Student: How does a nanobody grip a site that mixes greasy side chains with charged and polar ones? The target is L-rhamnose mutarotase from Propionibacteriaceae.

Target: MPRYCLRGQVRPDQVAEYRRVHTEVWPEMLAALRDAGWHDYSLYVGDDGVLVGFVSTDAGDDLDAIQRRVQGPVNDRWQRSVAALFASEGAPDQAWQVLPEVFHLD

Starting nanobody: EVQLQASGGGLVQAGGSLRLSCAASRSLLIGNPVGWYRQAPGKQRELVASIYSDGDTEYPDSVKGRFAISRDNAENTVYLQMNSLKPEDTAVYYCNTYLVPFGPFWGQGTQVTVSS

The predicted pose of the binder on its target:
């Protein structure tokens, strides 16, 4: 299964809110992610705001495909619910990066 | 890499118009909810436009009727048309999307300055 490593950044003063929001992901949203092909999806955030994510896809899929498939009414409602929570002050975050794998052990 | 970039800012006279663009290096913007935000010095970042997967849009009262968000899936681009600009619209403008459920994915902003 293809596996992706994602790196992003949240302002350090937003880390607590970022963590809180992700402990409350709706069951309906979780089902939409699973149905769209998001497997073994984990997010990590440090106190300094560094974000690291890992996600696997089925063979023949990629990150773009699973991102496209998750779009719909459930994702729209989720994004509406979090938009105001992340409209707080601060400098802009860095862009997300897809990091290349440099080592793997079975 | 995955990048989200706002552009099209500049200096414009009050009453004028500008069109901002939000582009991504991947298909991040096709069908994904996108928001435009602005932040003036010393102020909190505020949402000024949203577009959702069904094409539905939302605006706060401060810009409703003056700003319009649109999406061009063929260009993988989201636009913010700003009309009847006022000096109080002066800010750095940012677009974002959520990489689900990563939370906000911000790019570099573009400066809009409205002279009286």
């Amino acid at each position: 299964m293809p596996r992706y490593c994602l790196r992003g950044q949240v302002r350090p003063d937003q880390v607590a809110e970022y963590r809180r929001v992700h402990t409350e992901v709706w069951p309906e949203m979780l089902a939409a992610l699973r149905d769209a092909g998001w497997h073994d999806y984990s997010l990590y955030v440090g106190d300094d705001g560094v974000l690291v994510g890992f996600v696997s896809t089925d063979a023949g899929d990629d990150l773009d495909a699973i991102q496209r498939r998750v779009q719909g009414p459930v994702n729209d409602r989720w994004q509406r619910s979090v938009a105001a929570l992340f409209a707080s002050e601060g400098a802009p975050d860095q862009a997300w990066q897809v990091l290349p794998e440099v080592f793997h052990l079975d | 890499e995955v990048q989200l970039q706002a552009s099209g800012g500049g200096l414009v006279q009050a009453g004028g118009s500008l069109r901002l663009s939000c582009a991504a290096s991947r298909s991040l913007l096709i069908g994904n909810p996108v928001g435009w935000y602005r932040q003036a010095p010393g102020k909190q970042r505020e949402l000024v436009a949203s577009i959702y997967s069904d094409g539905d849009t939302e605006y706060p009262d401060s810009v409703k009727g003056r700003f319009a968000i649109s999406r061009d899936n063929a260009e993988n681009t989201v636009y913010l048309q700003m009309n009847s600009l006022k000096p109080e619209d002066t800010a750095v403008y940012y677009c974002n999307t959520y990489l689900v459920p990563f939370g906000p994915f911000w790019g570099q902003g573009t400066q809009v300055t409205v002279s009286s």

Tutor: It has to cover nonpolar surface without stranding polar groups. Every structure and effect here is a computed prediction, with no lab measurement behind it. Numbering is sequential along each chain, not an antibody scheme.

Student: Is binding better after Gly31Glu, Ser53Arg and Phe102Leu together?

Tutor: It's predicted to be worse, with no reliable pose. Originally, Gly31 grazes target Gln71, Ser53 hydrogen-bonds to target Asp76, and Phe102 in CDR3 packs against target Leu6, Leu43 and Trp96. No single substitution can be blamed, and the starting design remains our reference.

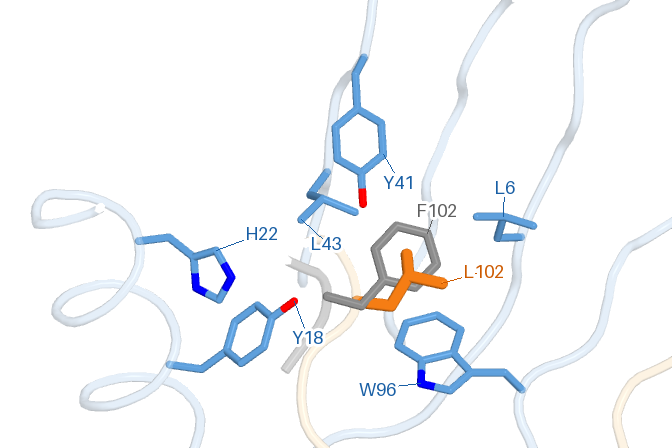
Phe102Leu near target Leu6, Leu43 and Trp96, with the old side chain gray, the new one orange and target residues blue. These views use one predicted model apiece and draw its polar contacts as dashes; some don't hold up in repeat predictions, and the text doesn't count them.

Student: Judge Gly103Leu: does binding drop?

Tutor: No, predicted binding climbs. This CDR3 glycine only brushes target Tyr18, whereas leucine reaches target Leu6, Leu51 and Trp96. Covering that nonpolar patch probably outweighs the contacts its neighbours lose. This mutant becomes the reference.

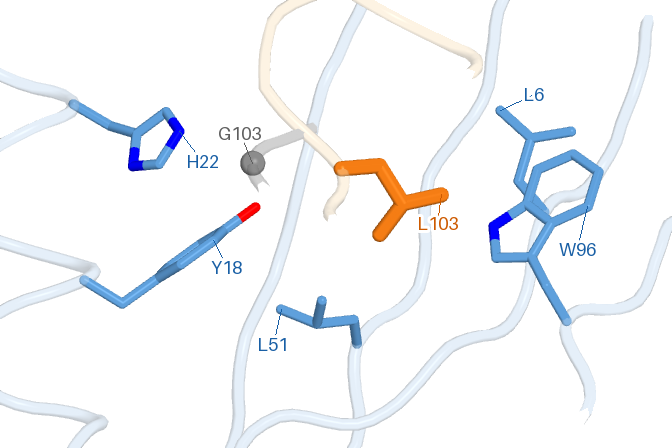
Gly103Leu with target Leu6, Tyr18, Leu51 and Trp96.

Student: Where does Gly31Ser stand?

Tutor: Level with the reference, by prediction. Serine in CDR1 rests against target Gln71, but binder Asn32 stops packing there, apparently an even trade. Glycine stays.

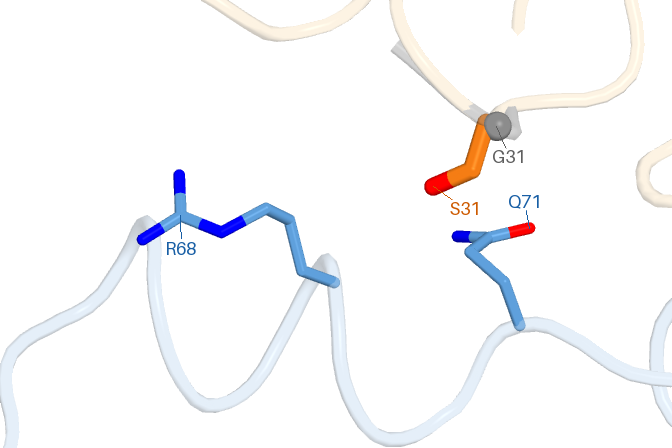
Gly31Ser beside target Arg68 and Gln71.

Student: Does Leu103Pro strengthen the hold?

Tutor: No, modelled binding gets far weaker, and no dependable pose emerges. Proline probably cannot match leucine's reach to target Leu6, Leu51 and Trp96, and its ring may distort the loop.

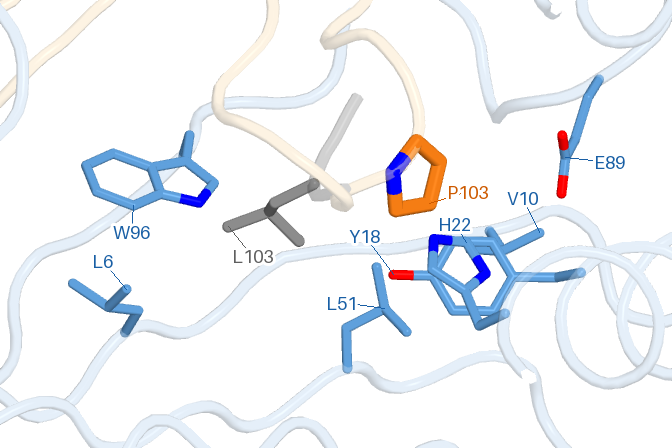
Leu103Pro laid onto the earlier design's pose, near target Leu6, Leu51 and Trp96.

Student: Is binding better after Leu99Phe?

Tutor: Better, yes, in the prediction. This CDR3 leucine touches target Gln67 and Trp96. Phenylalanine keeps both and adds target Leu63, though a backbone hydrogen bond to Gln67 goes. The broader ring seems to fill the space better, and it joins the reference.

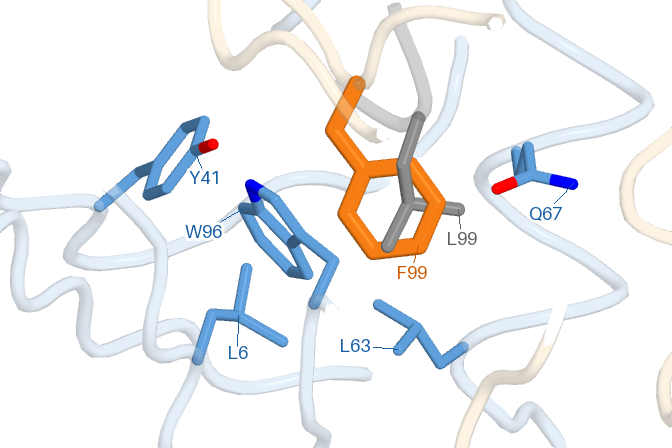
Leu99Phe among target Leu63, Gln67 and Trp96.

Student: With Tyr52Val, Leu103Phe and Pro104Leu, does binding drop?

Tutor: Yes, it's predicted to drop. In CDR2, Val52 keeps target Asp76 but loses Arg80. Leu104 trades target Phe86 for Glu89. Phe103 adds target Leu6, Gly8 and Leu43, so touching more residues at one position doesn't ensure a better design.

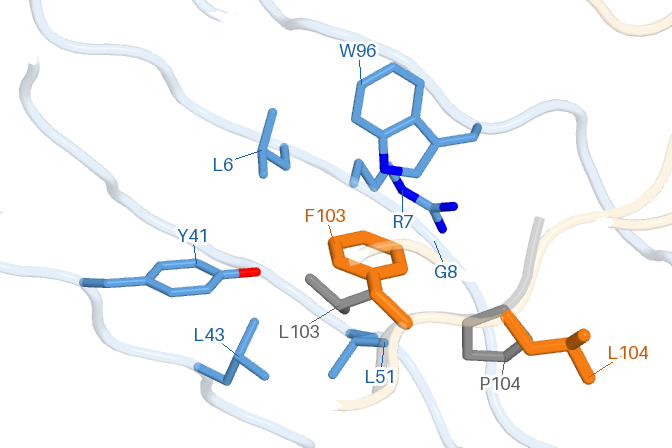
Leu103Phe and Pro104Leu, with target Leu6, Leu43, Leu51 and Trp96.

Student: Where does a mutant with Pro33Phe, Tyr52Arg and Leu103Phe stand?

Tutor: Far behind the reference, as modelled. Phe33 in CDR1 loses proline's contact with target Gln79, and Phe103 spreads along the target's strands but leaves Trp96. Arg52 finds no stable partner, perhaps repelled by target Arg80, whose salt bridge with binder Asp56 also disappears. Their separate costs are unknown.

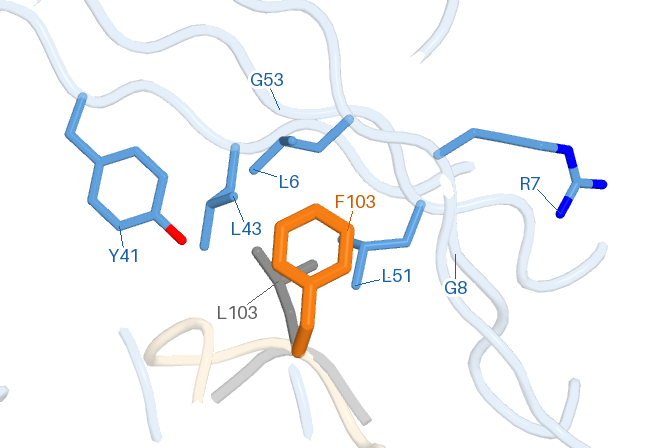
Leu103Phe against target Leu6, Arg7, Gly8, Leu43, Leu51 and Gly53.

Student: Do Tyr52Trp, Tyr98Ile and Pro101Leu strengthen the hold?

Tutor: Yes, they strengthen predicted binding. Trp52 adds target Gln79 to Asp76 and Arg80. Ile98 in CDR3 keeps target Gln79 and Phe86 and gains a backbone hydrogen bond to Gln67. Leu101 gives up target Leu43 but packs against Val25, Leu33 and Trp78, as well as His22 and Tyr41. Its backbone bonds move from target Trp78 and Gln79 to Tyr18 and His22, helped perhaps by the NH that proline lacks. Credit can't be divided, and all three enter the reference.

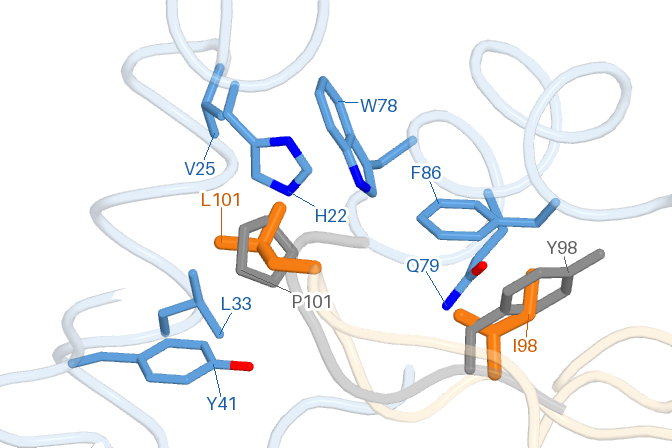
Pro101Leu and Tyr98Ile with target His22, Val25, Leu33, Trp78, Gln79 and Phe86.

Student: Is binding better after Phe102Met?

Tutor: No, it's computed to be worse. Methionine keeps the same target partners, Leu6, Arg7, Leu43, Leu51, Trp96 and Tyr18, although binder Asn32 loses its hydrogen bond to target Gln67. The local contacts don't explain the drop; a flexible chain may fit less snugly than a flat ring.

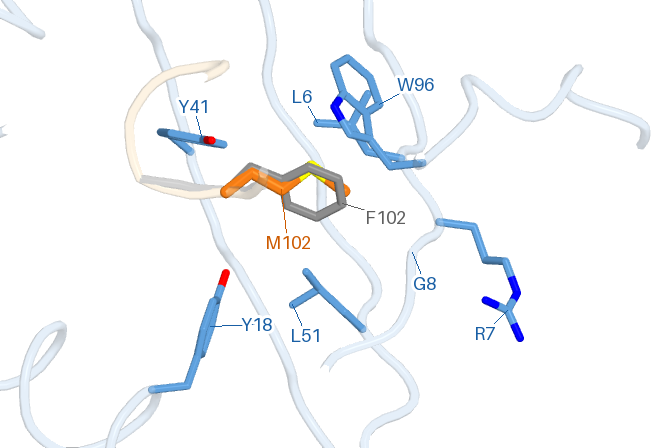
Phe102Met among target Leu6, Arg7, Tyr18, Leu51 and Trp96.

Student: Judge Arg26Leu, Asn32Gln and Pro33Leu, all in CDR1: does binding drop?

Tutor: Yes, the prediction has it dropping. Gln32 preserves the hydrogen bonds to target Gln67 and Gln71, and Leu33 firms up contact with target Gln79. Leu26 hardly reaches target Asp64, where arginine packs. Losing a positive charge beside that acid may matter, but it isn't tested alone.

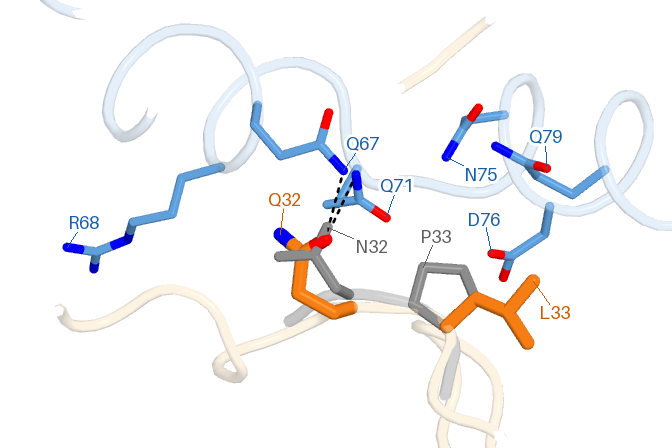
Asn32Gln and Pro33Leu near target Gln67, Gln71 and Gln79.

Student: Where does Pro104Ala stand?

Tutor: Predicted level with the reference. Alanine gives up packing against target Phe86 and Glu89 but retains the backbone hydrogen bond to target Trp96, so that packing looks dispensable. Proline stays.

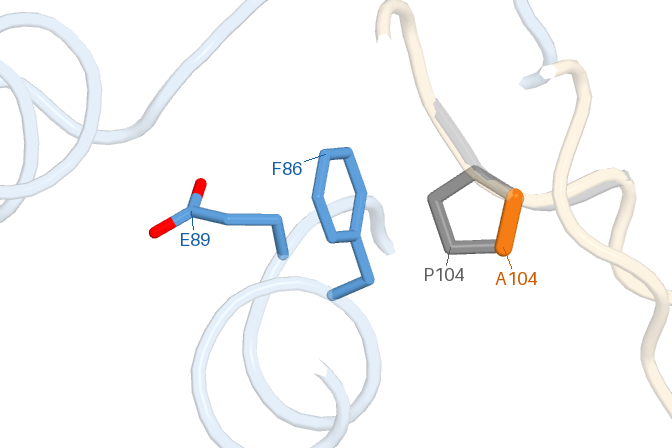
Pro104Ala beside target Phe86 and Glu89.

Student: Does Pro104Leu alone strengthen the hold?

Tutor: No, expected binding is far weaker. Leucine merely skims target Phe86 and Trp96, and the backbone bond to Trp96 goes, as do hydrogen bonds from binder Arg45 and Ile98. Since alanine is tolerated, bulk is the likely trouble.

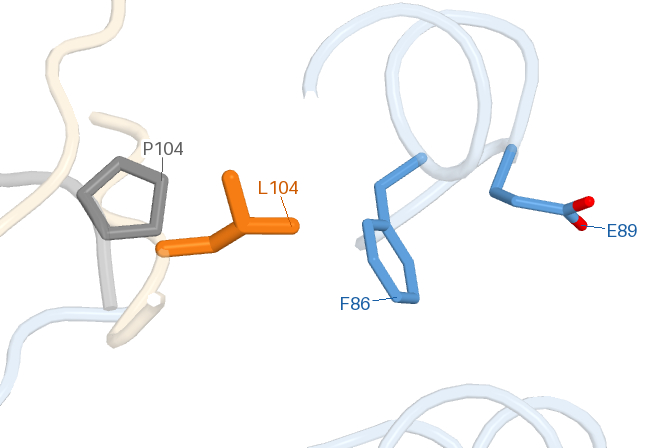
Pro104Leu beside target Phe86 and Glu89.

Student: Is binding better after Pro33Tyr, Asp56Ser and Phe99Ile?

Tutor: It's predicted to be far worse. Tyr33, like proline, makes only glancing contact. Ser56 in CDR2 reduces the salt bridge with target Arg80 to a hydrogen bond, and Ile99 loses target Leu6, Trp38 and Leu63. Either loss could contribute.

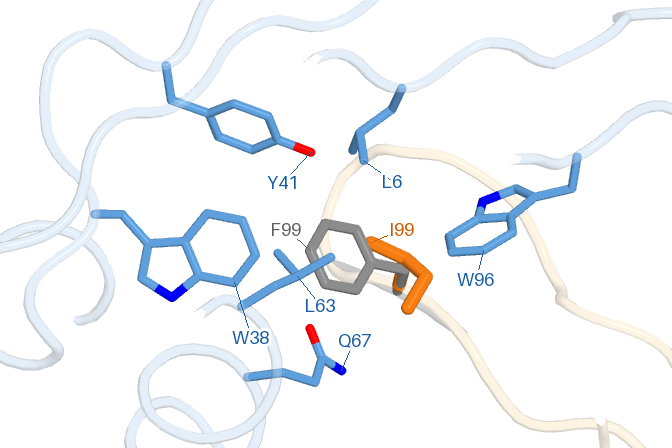
Phe99Ile with target Leu6, Trp38, Leu63, Gln67 and Trp96.

Student: With Pro33Glu, Leu103Ala and Pro104Leu, does binding drop?

Tutor: Yes, modelled binding drops. Glu33 only grazes target Gln71, Ala103 gives up leucine's packing against target Gly8, Leu51 and Trp96, and Leu104 loses the backbone bond to Trp96. The fall is milder than with Pro104Leu alone, so effects don't seem simply to add.

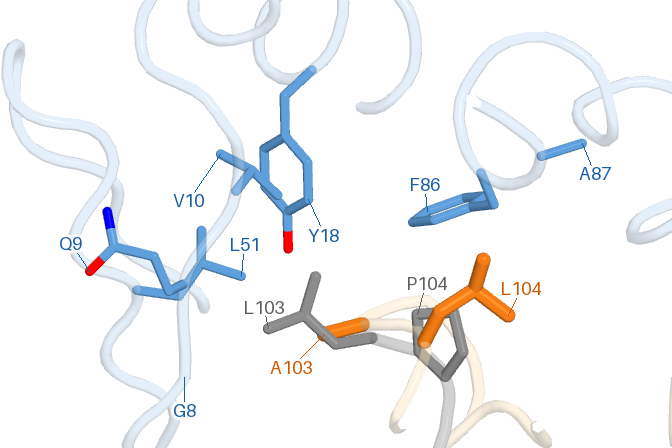
Leu103Ala and Pro104Leu near target Gly8, Leu51 and Phe86.

Student: Where does Phe102Val stand?

Tutor: Far behind the reference, by prediction. Valine leaves target Leu6, Arg7, Leu43, Leu51 and Trp96 and settles against Tyr18, His22, Trp78 and Phe86. It is probably too short to hold the loop against the strands.

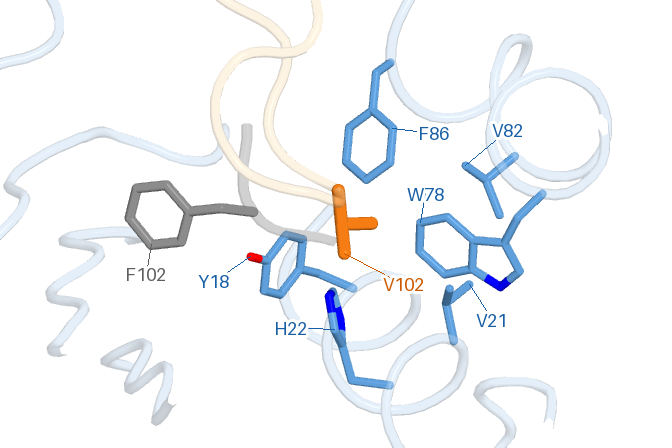
Phe102Val, with the old binder laid onto the new pose, near target Tyr18, His22, Trp78 and Phe86.

Student: Does Leu101Ser strengthen the hold?

Tutor: No, computed binding is far weaker, without a trustworthy pose. A small polar side chain would leave the hollow around target Val25, Leu33 and Trp78 unfilled. Serine also has a backbone NH, so that alone seems insufficient.

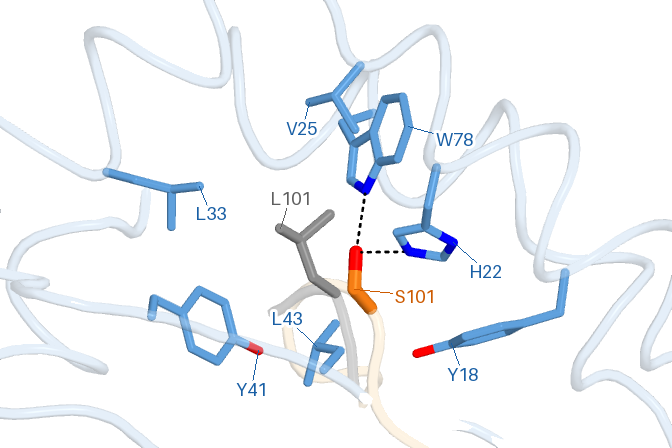
Leu101Ser amid target His22, Val25, Leu33, Tyr41 and Trp78.

Student: Is binding better after Phe102Glu?

Tutor: No, it's predicted to be far worse, again with no settled pose. Putting a carboxylate where the ring meets target Leu6, Leu43 and Leu51 would likely mean stripping water from a charge with little return.

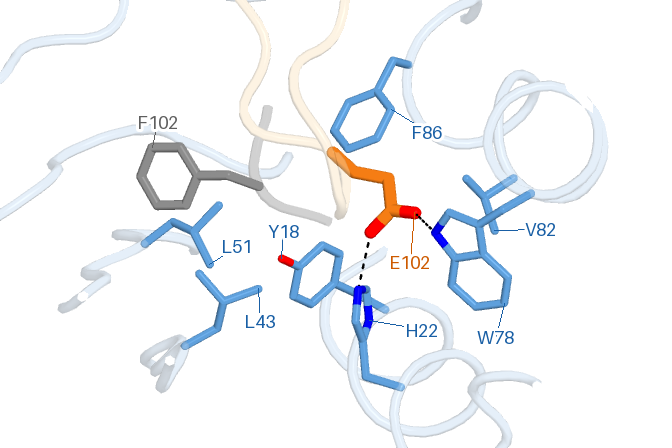
Phe102Glu near target Tyr18, His22, Leu43 and Leu51.

Student: Which design comes out best overall?

Tutor: The one carrying Tyr52Trp, Tyr98Ile, Leu99Phe, Pro101Leu and Gly103Leu. Its interface is confidently modelled, and its predicted binding is far better than the start's.

Final nanobody: EVQLQASGGGLVQAGGSLRLSCAASRSLLIGNPVGWYRQAPGKQRELVASIWSDGDTEYPDSVKGRFAISRDNAENTVYLQMNSLKPEDTAVYYCNTIFVLFLPFWGQGTQVTVSS

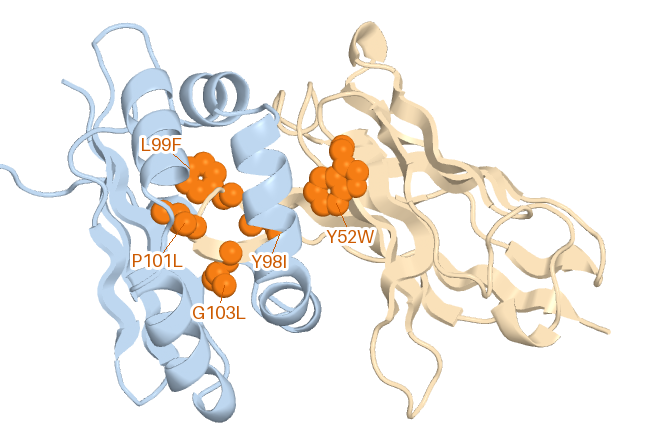
The whole final complex, with the target pale blue, the binder pale orange and side chains that differ from the start as orange spheres.

Student: So what does this target want from a binder?

Tutor: The predictions favor a nonpolar CDR3 whose backbone hydrogen-bonds to target Tyr18, His22, Tyr41, Gln67 and Trp96. They favor phenylalanine at 99 to reach target Leu63, leucine at 101 against target Val25, Leu33 and Trp78, phenylalanine at 102 over the target's strand leucines, and leucine at 103 beside target Leu51 and Trp96. Position 104 suits something compact, proline or alanine.

In CDR2, the best design lays Trp52 over target Asp76, Gln79 and Arg80, while Asp56 and Glu58 pair with Arg80. Support for Trp52, Ile98 and those acids is less direct, since none is changed alone.

The predictions argue against a small polar residue at 101, a flexible, short or charged one at 102, proline at 103 and leucine's bulk at 104.